The target is a NIPSNAP domain-containing protein from Bacillaceae.

Target sequence: MVIYRVKTYKISEKNLELFNEFFIQYLFPNQIKNGSSLIGRWVNSSKNKVTAIWAYENYNHYEEIERKIRQTKMHKEAKKRKKELPKLFISSSQEFWEMTGDYKEKERNSSETVDI

Starting nanobody, the first parent sequence, numbered straight along the chain: QVQLQESGGGLVQAGGSLRLSCAASGSTSLIFNKGWYRQAPGKEREFVAGINVIDNTEYADSVKGRFTISRDNAKNTVYLQMNSLKPEDTAVYYCAVGFRWLGNRVATRASEYDYWGQGTQVTVSS

Predicted starting complex, target first:
């Protein structure tokens, strides 16, 4: 069953742009190259929280990806770069969620015909 | 807004090498694609090389094996190493950046780039 990792960061608004840059340059590429799927990444209206949601086939899939990421050169580079930057976030938390149902509408193709 | 400044152009003899640099400044937090284009007198601007945030690269056929694109995240800089230069490589070289994630595909169309540099002249003499 597909699971969703909900990762939330508490931030200071002044660091939002720098945090977004660090994510795109060091975190996002490593996740994508190792098989993670990003559902989305959002900031709240007060600009003091950032939440990212990732989808995995199951919990073991998540653990395997995280193991691969920790072994990468990019992970080591990210840790080194992070030490050179101001503190990007105050705290973080994560939870693993499941869908309660399939709520997406089917995408309609222009050539689709309905059977009668 | 993003400002792009190319450097490293100049005059070089055929067979020589140059390294172009492009430093990005301003609102650079959402750059997913970086690329190099060139324009010779009387010709249209053409794609030379591109790189995305996952380090996939694309090259024009005319430069494959001779040119290498690379990047330095800490400096917000993209490079073009140009080896085995030919007179046909003579052009103004422009760097460009794109703000859209295109999946694994590298941006190769000019419409996929949002900001462009002023260009640097490369002249390859016989």
């Amino acid at each position: 069953m597909v699971i969703y990792r909900v990762k939330t960061y508490k931030i200071s608004e002044k660091n939002l742009e720098l945090f977004n840059e660090f994510f795109i340059q060091y975190l996002f590429p490593n996740q994508i190259k190792n098989g993670s799927s990003l559902i989305g990444r959002w900031v709240n209206s007060s600009k003091n929280k950032v939440t990212a949601i990732w989808a995995y086939e199951n919990y073991n899939h998540y653990e395997e990806i995280e193991r691969k990421i920790r072994q990468t050169k990019m992970h080591k580079e990210a840790k080194k770069r992070k030490k050179e930057l101001p503190k990007l976030f105050i705290s973080s938390s994560q939870e693993f969620w499941e869908m309660t149902g399939d709520y997406k509408e089917k995408e309609r193709n222009s050539s689709e015909t309905v059977d009668i | 807004q993003v400002q792009l400044q190319e450097s490293g152009g100049g005059l070089v003899q055929a067979g020589g090498s140059l390294r172009l640099s492009c430093a990005a400044s301003g609102s650079t937090s959402l750059i997913f694609n970086k690329g190099w284009y060139r324009q010779a007198p009387g010709k249209e601007r053409e794609f030379v090389a591109g790189i995305n945030v996952i380090d996939n690269t694309e090259y024009a056929d005319s430069v494959k094996g001779r040119f290498t694109i690379s990047r330095d995240n800490a400096k917000n800089t993209v490079y073009l190493q140009m080896n085995s230069l030919k007179p046909e490589d003579t052009a103004v070289y422009y760097c460009a950046v794109g703000f859209r994630w295109l999946g694994n595909r590298v941006a190769t169309r000019a419409s996929e780039y949002d900001y462009w540099g002023q260009g640097t002249q490369v002249t390859v003499s016989s």

Every structure and binding outcome here is computed, not measured: the interfaces are modelled, and the effects on binding are predicted from those models.

### Mutant 1: T28I, V53I, I54L

With T28I, V53I and I54L together, predicted binding comes out about equal to that of the parent sequence, which stays in place. In CDR1, Thr28 hydrogen-bonds to the target's Glu21, and Ile28 hardly meets it. In CDR2, Ile53 still packs on target residues Phe28 and Pro29 and adds Ile24. Leu54 keeps Ile54's packing on Pro29, Ile32 and Lys33, and its backbone gains a hydrogen bond to Lys33. The gains may offset the lost hydrogen bond.

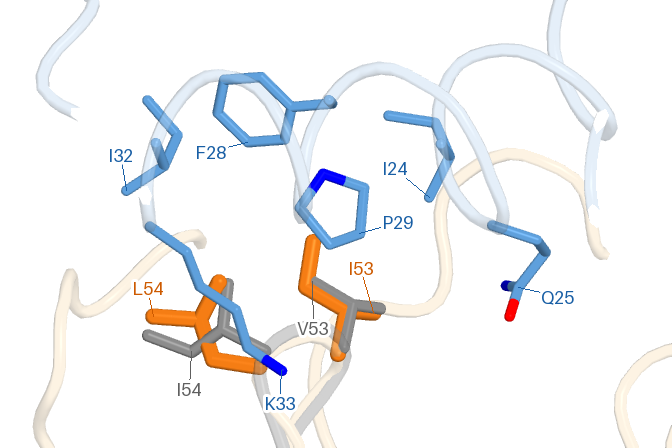
Close-up of V53I and I54L near target residues Ile24, Gln25, Phe28, Pro29, Ile32 and Lys33, with the old side chains gray, the new ones orange and the target's residues blue. Throughout, dashed lines are the polar contacts of just the one model drawn; only those that persist from model to model count as bonds in the text.

### Mutant 2: A110P

The A110P mutant will presumably show predicted binding on par with the parent sequence, which is kept. Position 110 lies in CDR3, and neither Ala110 nor Pro110 has a steady contact with the target. That probably explains why the swap matters so little.

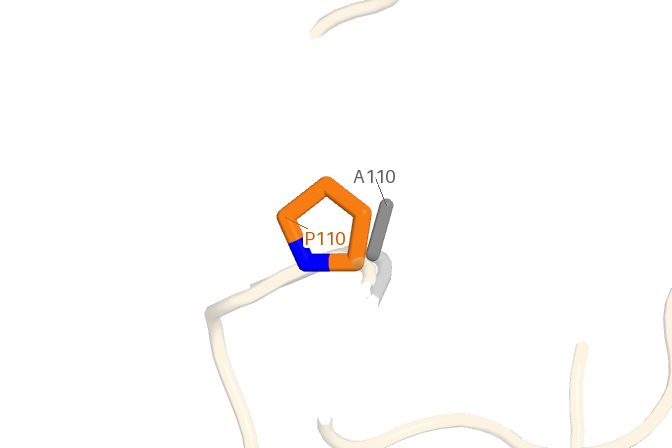
Close-up of A110P, with no target residue near enough to be drawn.

### Mutant 3: S29H, D55W, W101V

Basically, S29H, D55W and W101V together push predicted binding sharply downward, so none is carried forward. In the parent sequence, Ser29 (CDR1) packs on the target's Glu17 and Glu21, Asp55 (CDR2) lightly meets Lys33 and Met74, and Trp101 (CDR3) packs on Phe28. The mutant has no reliable modelled interface, so its new contacts can't be read. Valine is smaller than tryptophan and has no aromatic ring, which may cost packing on Phe28, but the three mutations can't be separated.

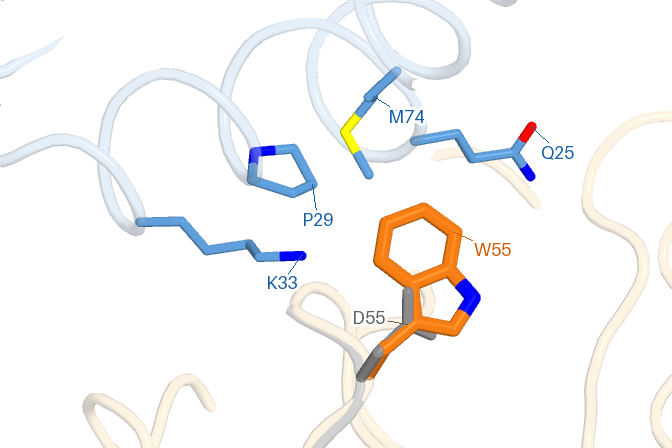
Close-up of D55W, the mutant laid onto the parent's pose, with target residues Gln25, Pro29, Lys33 and Met74.

### Mutant 4: S29G, F32Q, I54Y

With S29G, F32Q and I54Y, the binder is predicted to bind the target far less avidly, and the parent sequence stands. Ser29 packs on the target's Glu17 and Glu21, Phe32 (CDR1) on Ile24 and Phe28, and Ile54 on Pro29, Ile32 and Lys33. The model settles on no dependable arrangement for the replacements. One likely problem is F32Q, which puts a polar side chain against greasy Ile24 and Phe28, though the blame can't be assigned from this mutant.

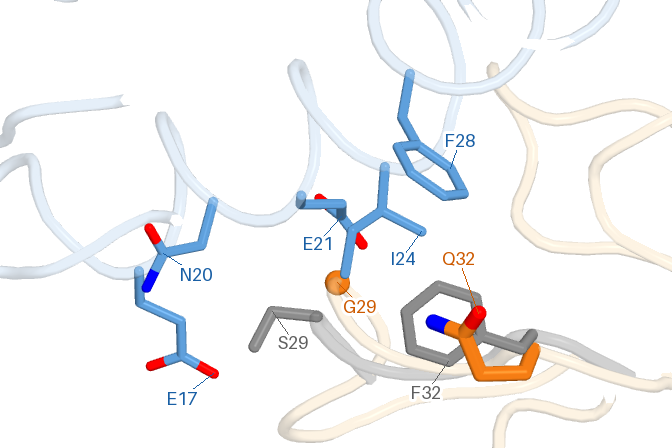
Close-up of S29G and F32Q, the mutant laid onto the parent's pose, with target residues Glu17, Asn20, Glu21, Ile24 and Phe28.

### Mutant 5: L30G

If L30G were made, binding of this nanobody to the target would probably be improved. The mutation is carried forward, and this mutant becomes the parent sequence. That is surprising at first, because Leu30 (CDR1) packs on the target's Ile24 and Gly30 only grazes it. Elsewhere, the backbone of the binder's Asn73 gains a hydrogen bond to Gln25. This may help make up for the lost packing, but the contacts alone don't fully explain the gain.

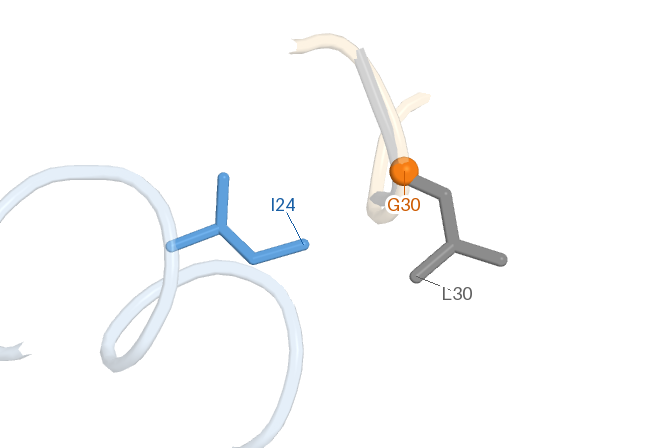
Close-up of L30G beside the target's Ile24.

### Mutant 6: S29L, V53Y, I54D

Against the target, the mutant with S29L, V53Y and I54D is predicted to perform far worse than the parent sequence, which is retained. Ser29 now packs on the target's Asn20 as well as Glu17 and Glu21, while Val53 covers Phe28 and Pro29, and Ile54 covers Pro29, Ile32 and Lys33. No trustworthy interface is modelled for the mutant. I54D probably hurts by placing a charge beside greasy Pro29 and Ile32, but the other two mutations may contribute.

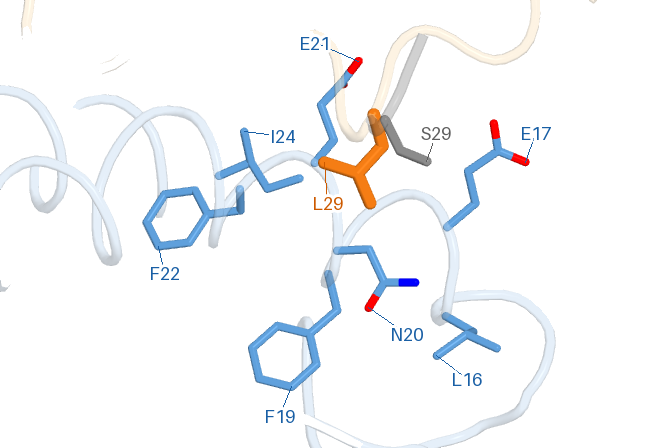
Close-up of S29L, the mutant laid onto the parent's pose, with target residues Leu16, Glu17, Phe19, Asn20, Glu21, Phe22 and Ile24.

### Mutant 7: S27A, F32W, I54W

With S27A, F32W and I54W, predicted binding comes out far below that of the parent sequence, so all three are dropped. Ser27 (CDR1) has only a slight contact with the target's Glu17. The other two positions carry real packing: Phe32 on Ile24 and Phe28, Ile54 on Pro29, Ile32 and Lys33. The mutant's own interface is too uncertain to interpret. Tryptophan is bulkier than either residue it replaces, so crowding is a plausible cause.

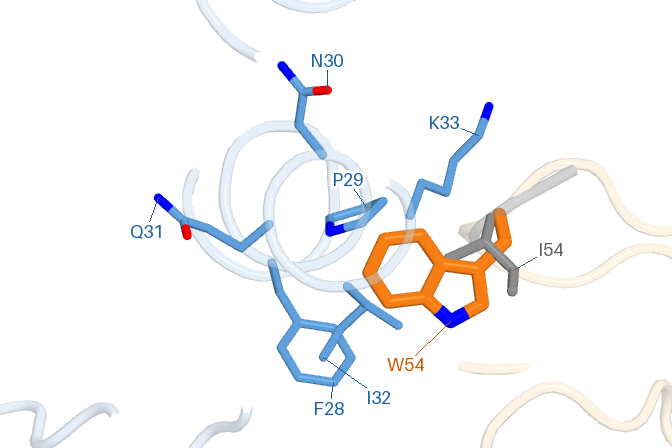
Close-up of I54W, the mutant laid onto the parent's pose, with target residues Phe28, Pro29, Asn30, Gln31, Ile32 and Lys33.

### Mutant 8: T28N, S29Q, D55T

The mutant with T28N, S29Q and D55T is predicted to show far weaker binding than the parent sequence, which remains. Thr28 hydrogen-bonds to the target's Glu21, and Ser29 packs on Glu17, Asn20 and Glu21. Asp55 has no steady contact in this parent. Again the modelled complex is unreliable. Glutamine is larger than serine and may not fit where Ser29 packs, but no single mutation can be held responsible.

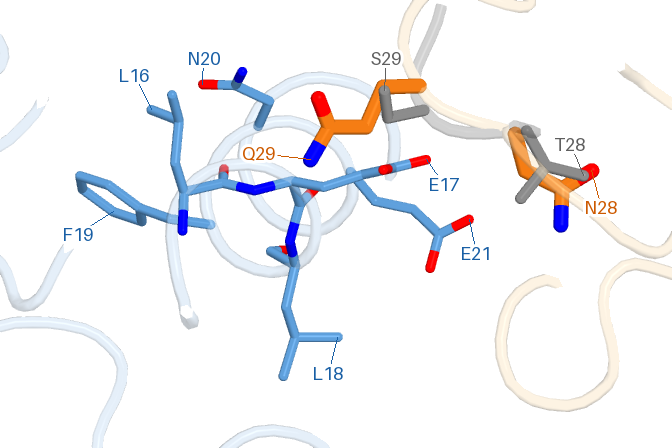
Close-up of T28N and S29Q, the mutant laid onto the parent's pose, with target residues Leu16, Glu17, Leu18, Phe19, Asn20 and Glu21.

### Mutant 9: F99K

Basically, F99K pushes predicted binding nowhere, and the parent sequence is unchanged. This CDR3 position has no steady contact with the target, either as Phe99 or as Lys99. Even a swap from greasy to positively charged appears to go unnoticed, presumably because the side chain sits away from the interface.

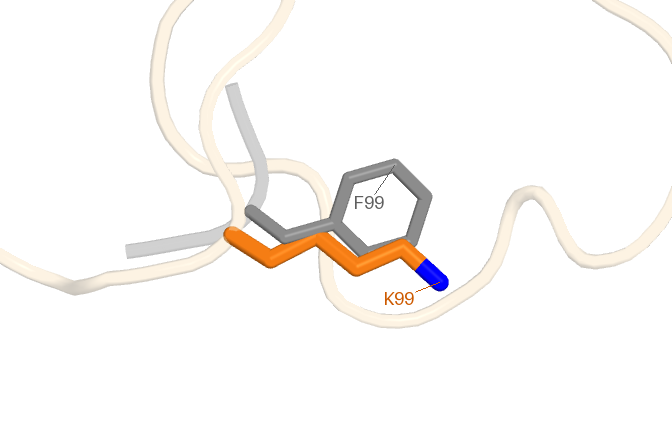
Close-up of F99K, with no target residue near enough to be drawn.

### Mutant 10: F32L

With F32L, the binder is expected to bind the target far less avidly, and Phe32 stays. This mutation is made alone, so the effect belongs to it. Phe32 packs on the target's Ile24 and Phe28, and Leu32 makes only faint contact with both. Other contacts go too: Thr28's hydrogen bond to Glu21, Val53's packing on Pro29 and Asn73's packing on Tyr26. Leucine is greasy but lacks an aromatic ring, which probably matters here.

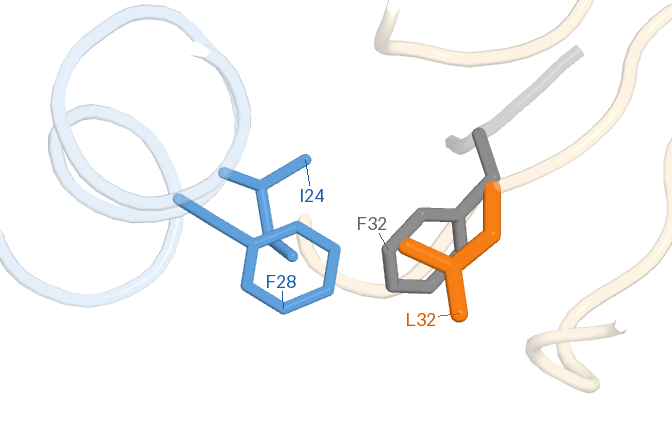
Close-up of F32L, with target residues Ile24 and Phe28.

### Mutant 11: S27G, S29T, F32L

If S27G, S29T and F32L were made, binding of this nanobody to the target would probably be badly compromised, so the parent sequence holds. Gly27 loses Ser27's slight contact with Glu17, Thr29 packs only on Asn20, and Leu32 just grazes Ile24. Thr28's hydrogen bond to Glu21 disappears, as do Asn73's side-chain hydrogen bond to the backbone of Gln25 and its packing on Tyr26. The binder's Asp55 gains a salt bridge with Lys33, evidently not enough to compensate. F32L is already predicted to be harmful alone, so the share of the other two is unclear.

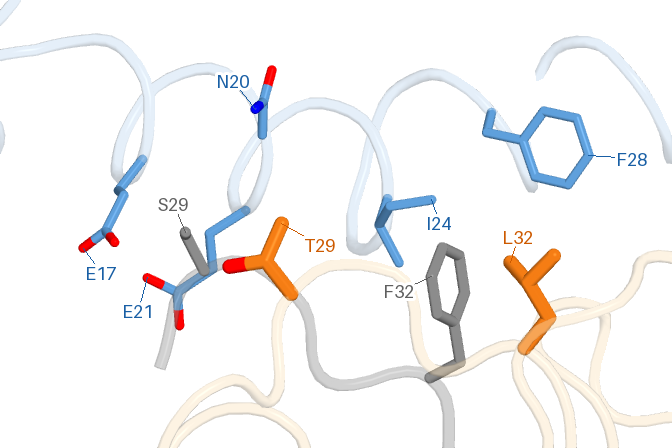
Close-up of S29T and F32L, with target residues Glu17, Asn20, Glu21, Ile24 and Phe28.

### Mutant 12: I54Y

Against the target, the I54Y mutant is predicted to perform far worse than the parent sequence, which is kept. Here the mutation stands alone. Ile54 packs on the target's Pro29, Ile32 and Lys33, but with Tyr54 no convincing interface is modelled. Tyrosine is larger than isoleucine and carries a polar hydroxyl, so it may suit this mostly greasy spot poorly.

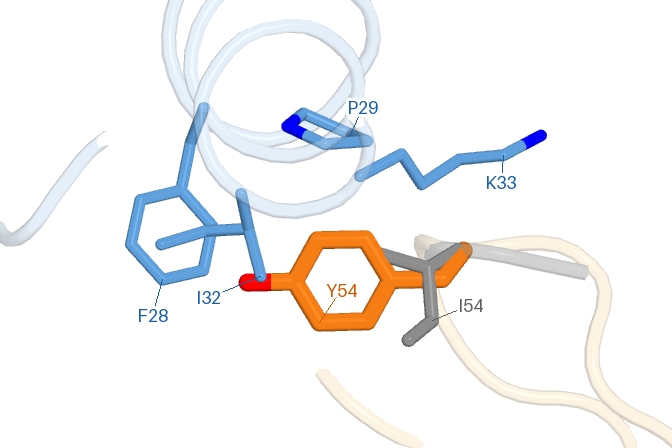
Close-up of I54Y, the mutant laid onto the parent's pose, with target residues Phe28, Pro29, Ile32 and Lys33.

### Mutant 13: I54L

With I54L, predicted binding comes out about equal to that of the parent sequence, and Ile54 stays. Leu54 packs on the same target residues, Pro29, Ile32 and Lys33, and its backbone adds a hydrogen bond to Lys33. Leucine and isoleucine are similar in size and greasiness, which likely explains the tie.

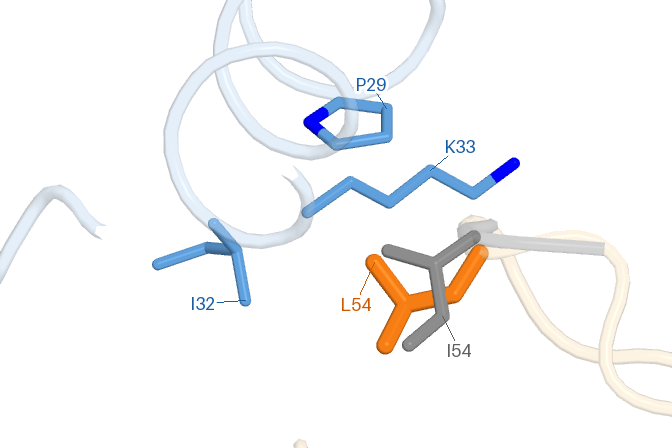
Close-up of I54L, with target residues Pro29, Ile32 and Lys33.

### Mutant 14: S29D, G30P, F32I

The mutant with S29D, G30P and F32I is predicted to show far weaker binding than the parent sequence, which stays. Asp29 loses Ser29's steady packing, perhaps because its negative charge is unwelcome near Glu17 and Glu21. Pro30 packs on the target's Asn20 and Ile24, but Ile32 keeps only Ile24 and loses Phe28. The binder's Arg71 gains a hydrogen bond to Gln25. Against that, Thr28's hydrogen bond to Glu21, Val53's packing on Pro29 and the Asn73 backbone hydrogen bond to Gln25 are lost.

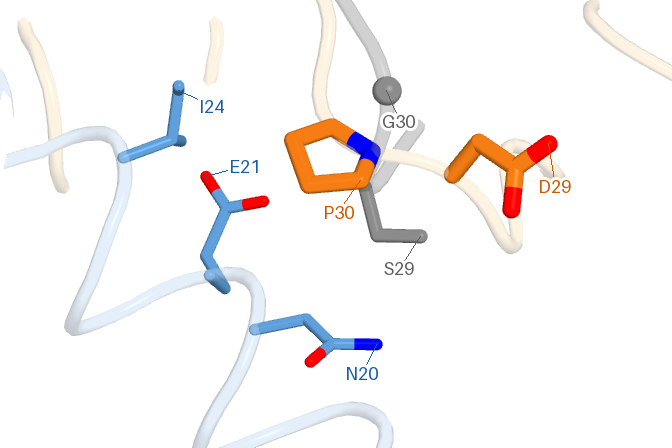
Close-up of S29D and G30P, the parent laid onto the mutant's pose, with target residues Asn20, Glu21 and Ile24.

### Mutant 15: F32Y

Basically, F32Y pushes predicted binding downward, so Phe32 remains. Tyr32 still packs on the target's Ile24 and Phe28, and the binder's Asp55 even gains a salt bridge with Lys33. The listed contacts therefore don't explain the loss. Tyrosine's extra hydroxyl, a polar group in greasy surroundings, is one possible reason.

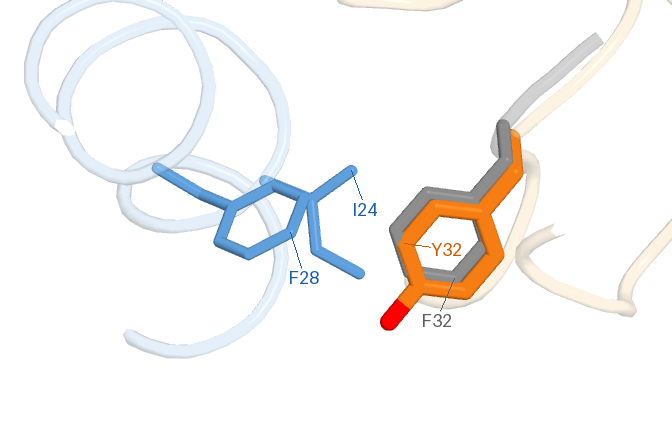
Close-up of F32Y, with target residues Ile24 and Phe28.

### Mutant 16: R100T

With R100T, the binder is expected to bind the target just as before, and the parent sequence is unchanged. Neither Arg100 nor Thr100, in CDR3, has a steady contact with the target. Losing a positive charge here seems to cost nothing, probably because it isn't used.

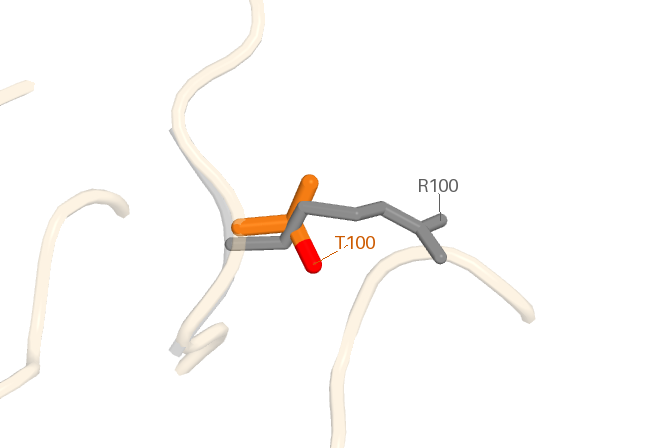
Close-up of R100T, with no target residue near enough to be drawn.

### Mutant 17: S29A, N33G, D55E

If S29A, N33G and D55E were made, binding of this nanobody to the target would probably be improved. All three are carried forward into a new parent sequence. Ala29 keeps the packing on the target's Glu17, Asn20 and Glu21. Position 33, in CDR1, has no steady contact before or after. Glu55 now lightly meets Lys33, where opposite charges may help. The three mutations are never tested apart, so the credit is shared.

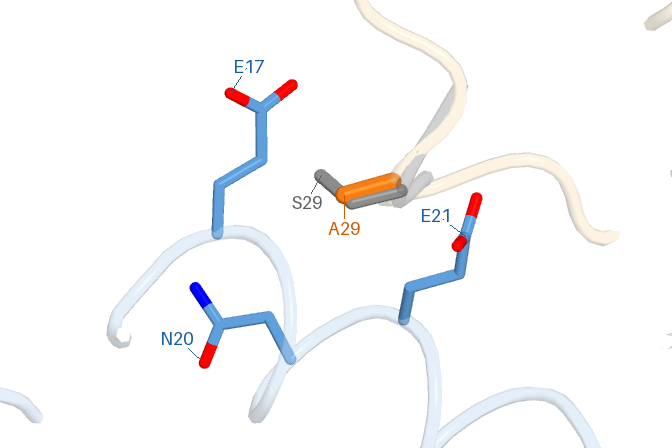
Close-up of S29A, with target residues Glu17, Asn20 and Glu21.

### Mutant 18: G26Y, S27H, T28H

Against the target, the mutant with G26Y, S27H and T28H is predicted to perform worse than the parent sequence, which stands. Tyr26, like Gly26, has no steady contact. His27 gains a hydrogen bond to Glu21 and packs on it, but His28 loses Thr28's hydrogen bond and only skims Glu17 and Glu21. The backbone of the binder's Ile31 gains a hydrogen bond to Gln25, and so does Arg71. Meanwhile, Asn73 loses its backbone hydrogen bond to Gln25 and its packing there, and Ala74 no longer packs on the target's Arg81. The losses may simply outweigh the gains.

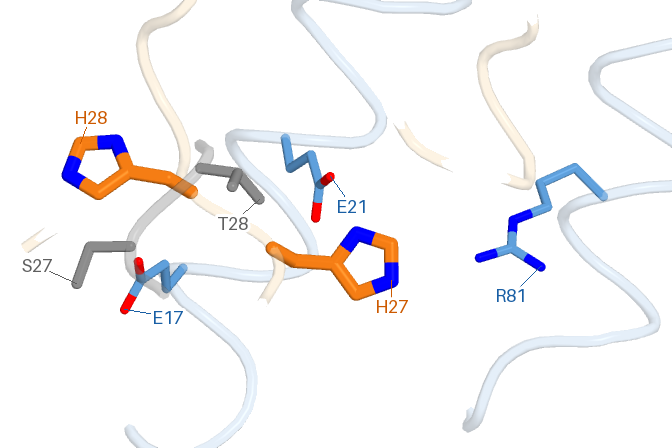
Close-up of S27H and T28H, the parent laid onto the mutant's pose, with target residues Glu17, Glu21 and Arg81.

### The best design and what this target wants

The overall best is the parent sequence carrying L30G, S29A, N33G and D55E, predicted to bind far better than the starting nanobody.

Final sequence: QVQLQESGGGLVQAGGSLRLSCAASGSTAGIFGKGWYRQAPGKEREFVAGINVIENTEYADSVKGRFTISRDNAKNTVYLQMNSLKPEDTAVYYCAVGFRWLGNRVATRASEYDYWGQGTQVTVSS

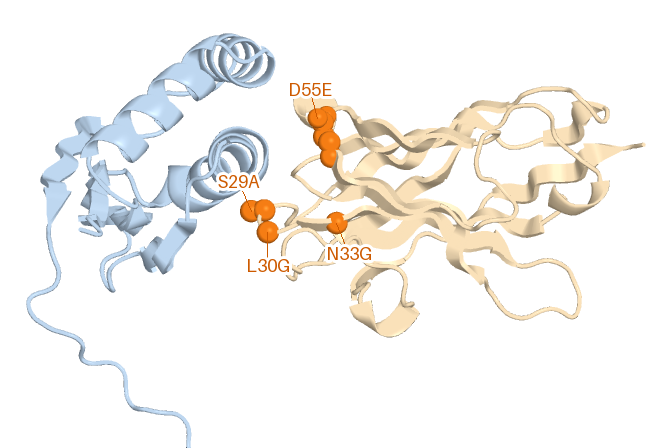
The whole final complex, with the target pale blue, the binder pale orange and the side chains that differ from the start shown as orange spheres.

The predictions favor a greasy core. Position 32 wants phenylalanine against Ile24 and Phe28: leucine and tyrosine each lose out alone, and glutamine, tryptophan and isoleucine appear only in losing combinations. Position 54 wants isoleucine or leucine against Pro29 and Ile32. Tyrosine does poorly there alone, and tryptophan and aspartate do poorly in company. Val53 and Trp101 complete the packing. Isoleucine at 53 is tolerated in a combination.

Around that core, position 29 seems to prefer a small side chain, serine or alanine, though every test there came with other mutations. Glycine at 30 beats leucine. Thr28, Asn73 and Asn76 supply hydrogen bonds, but Thr28's may be dispensable, since T28I sits in a combination that breaks even. Glutamate at 55 is a reasonable partner for Lys33, with its own contribution unproven. Positions 99, 100 and 110 offer little to gain, judging by the one swap tried at each. The main things to avoid are bulk and probably charge at 54, and any replacement of Phe32 tried so far.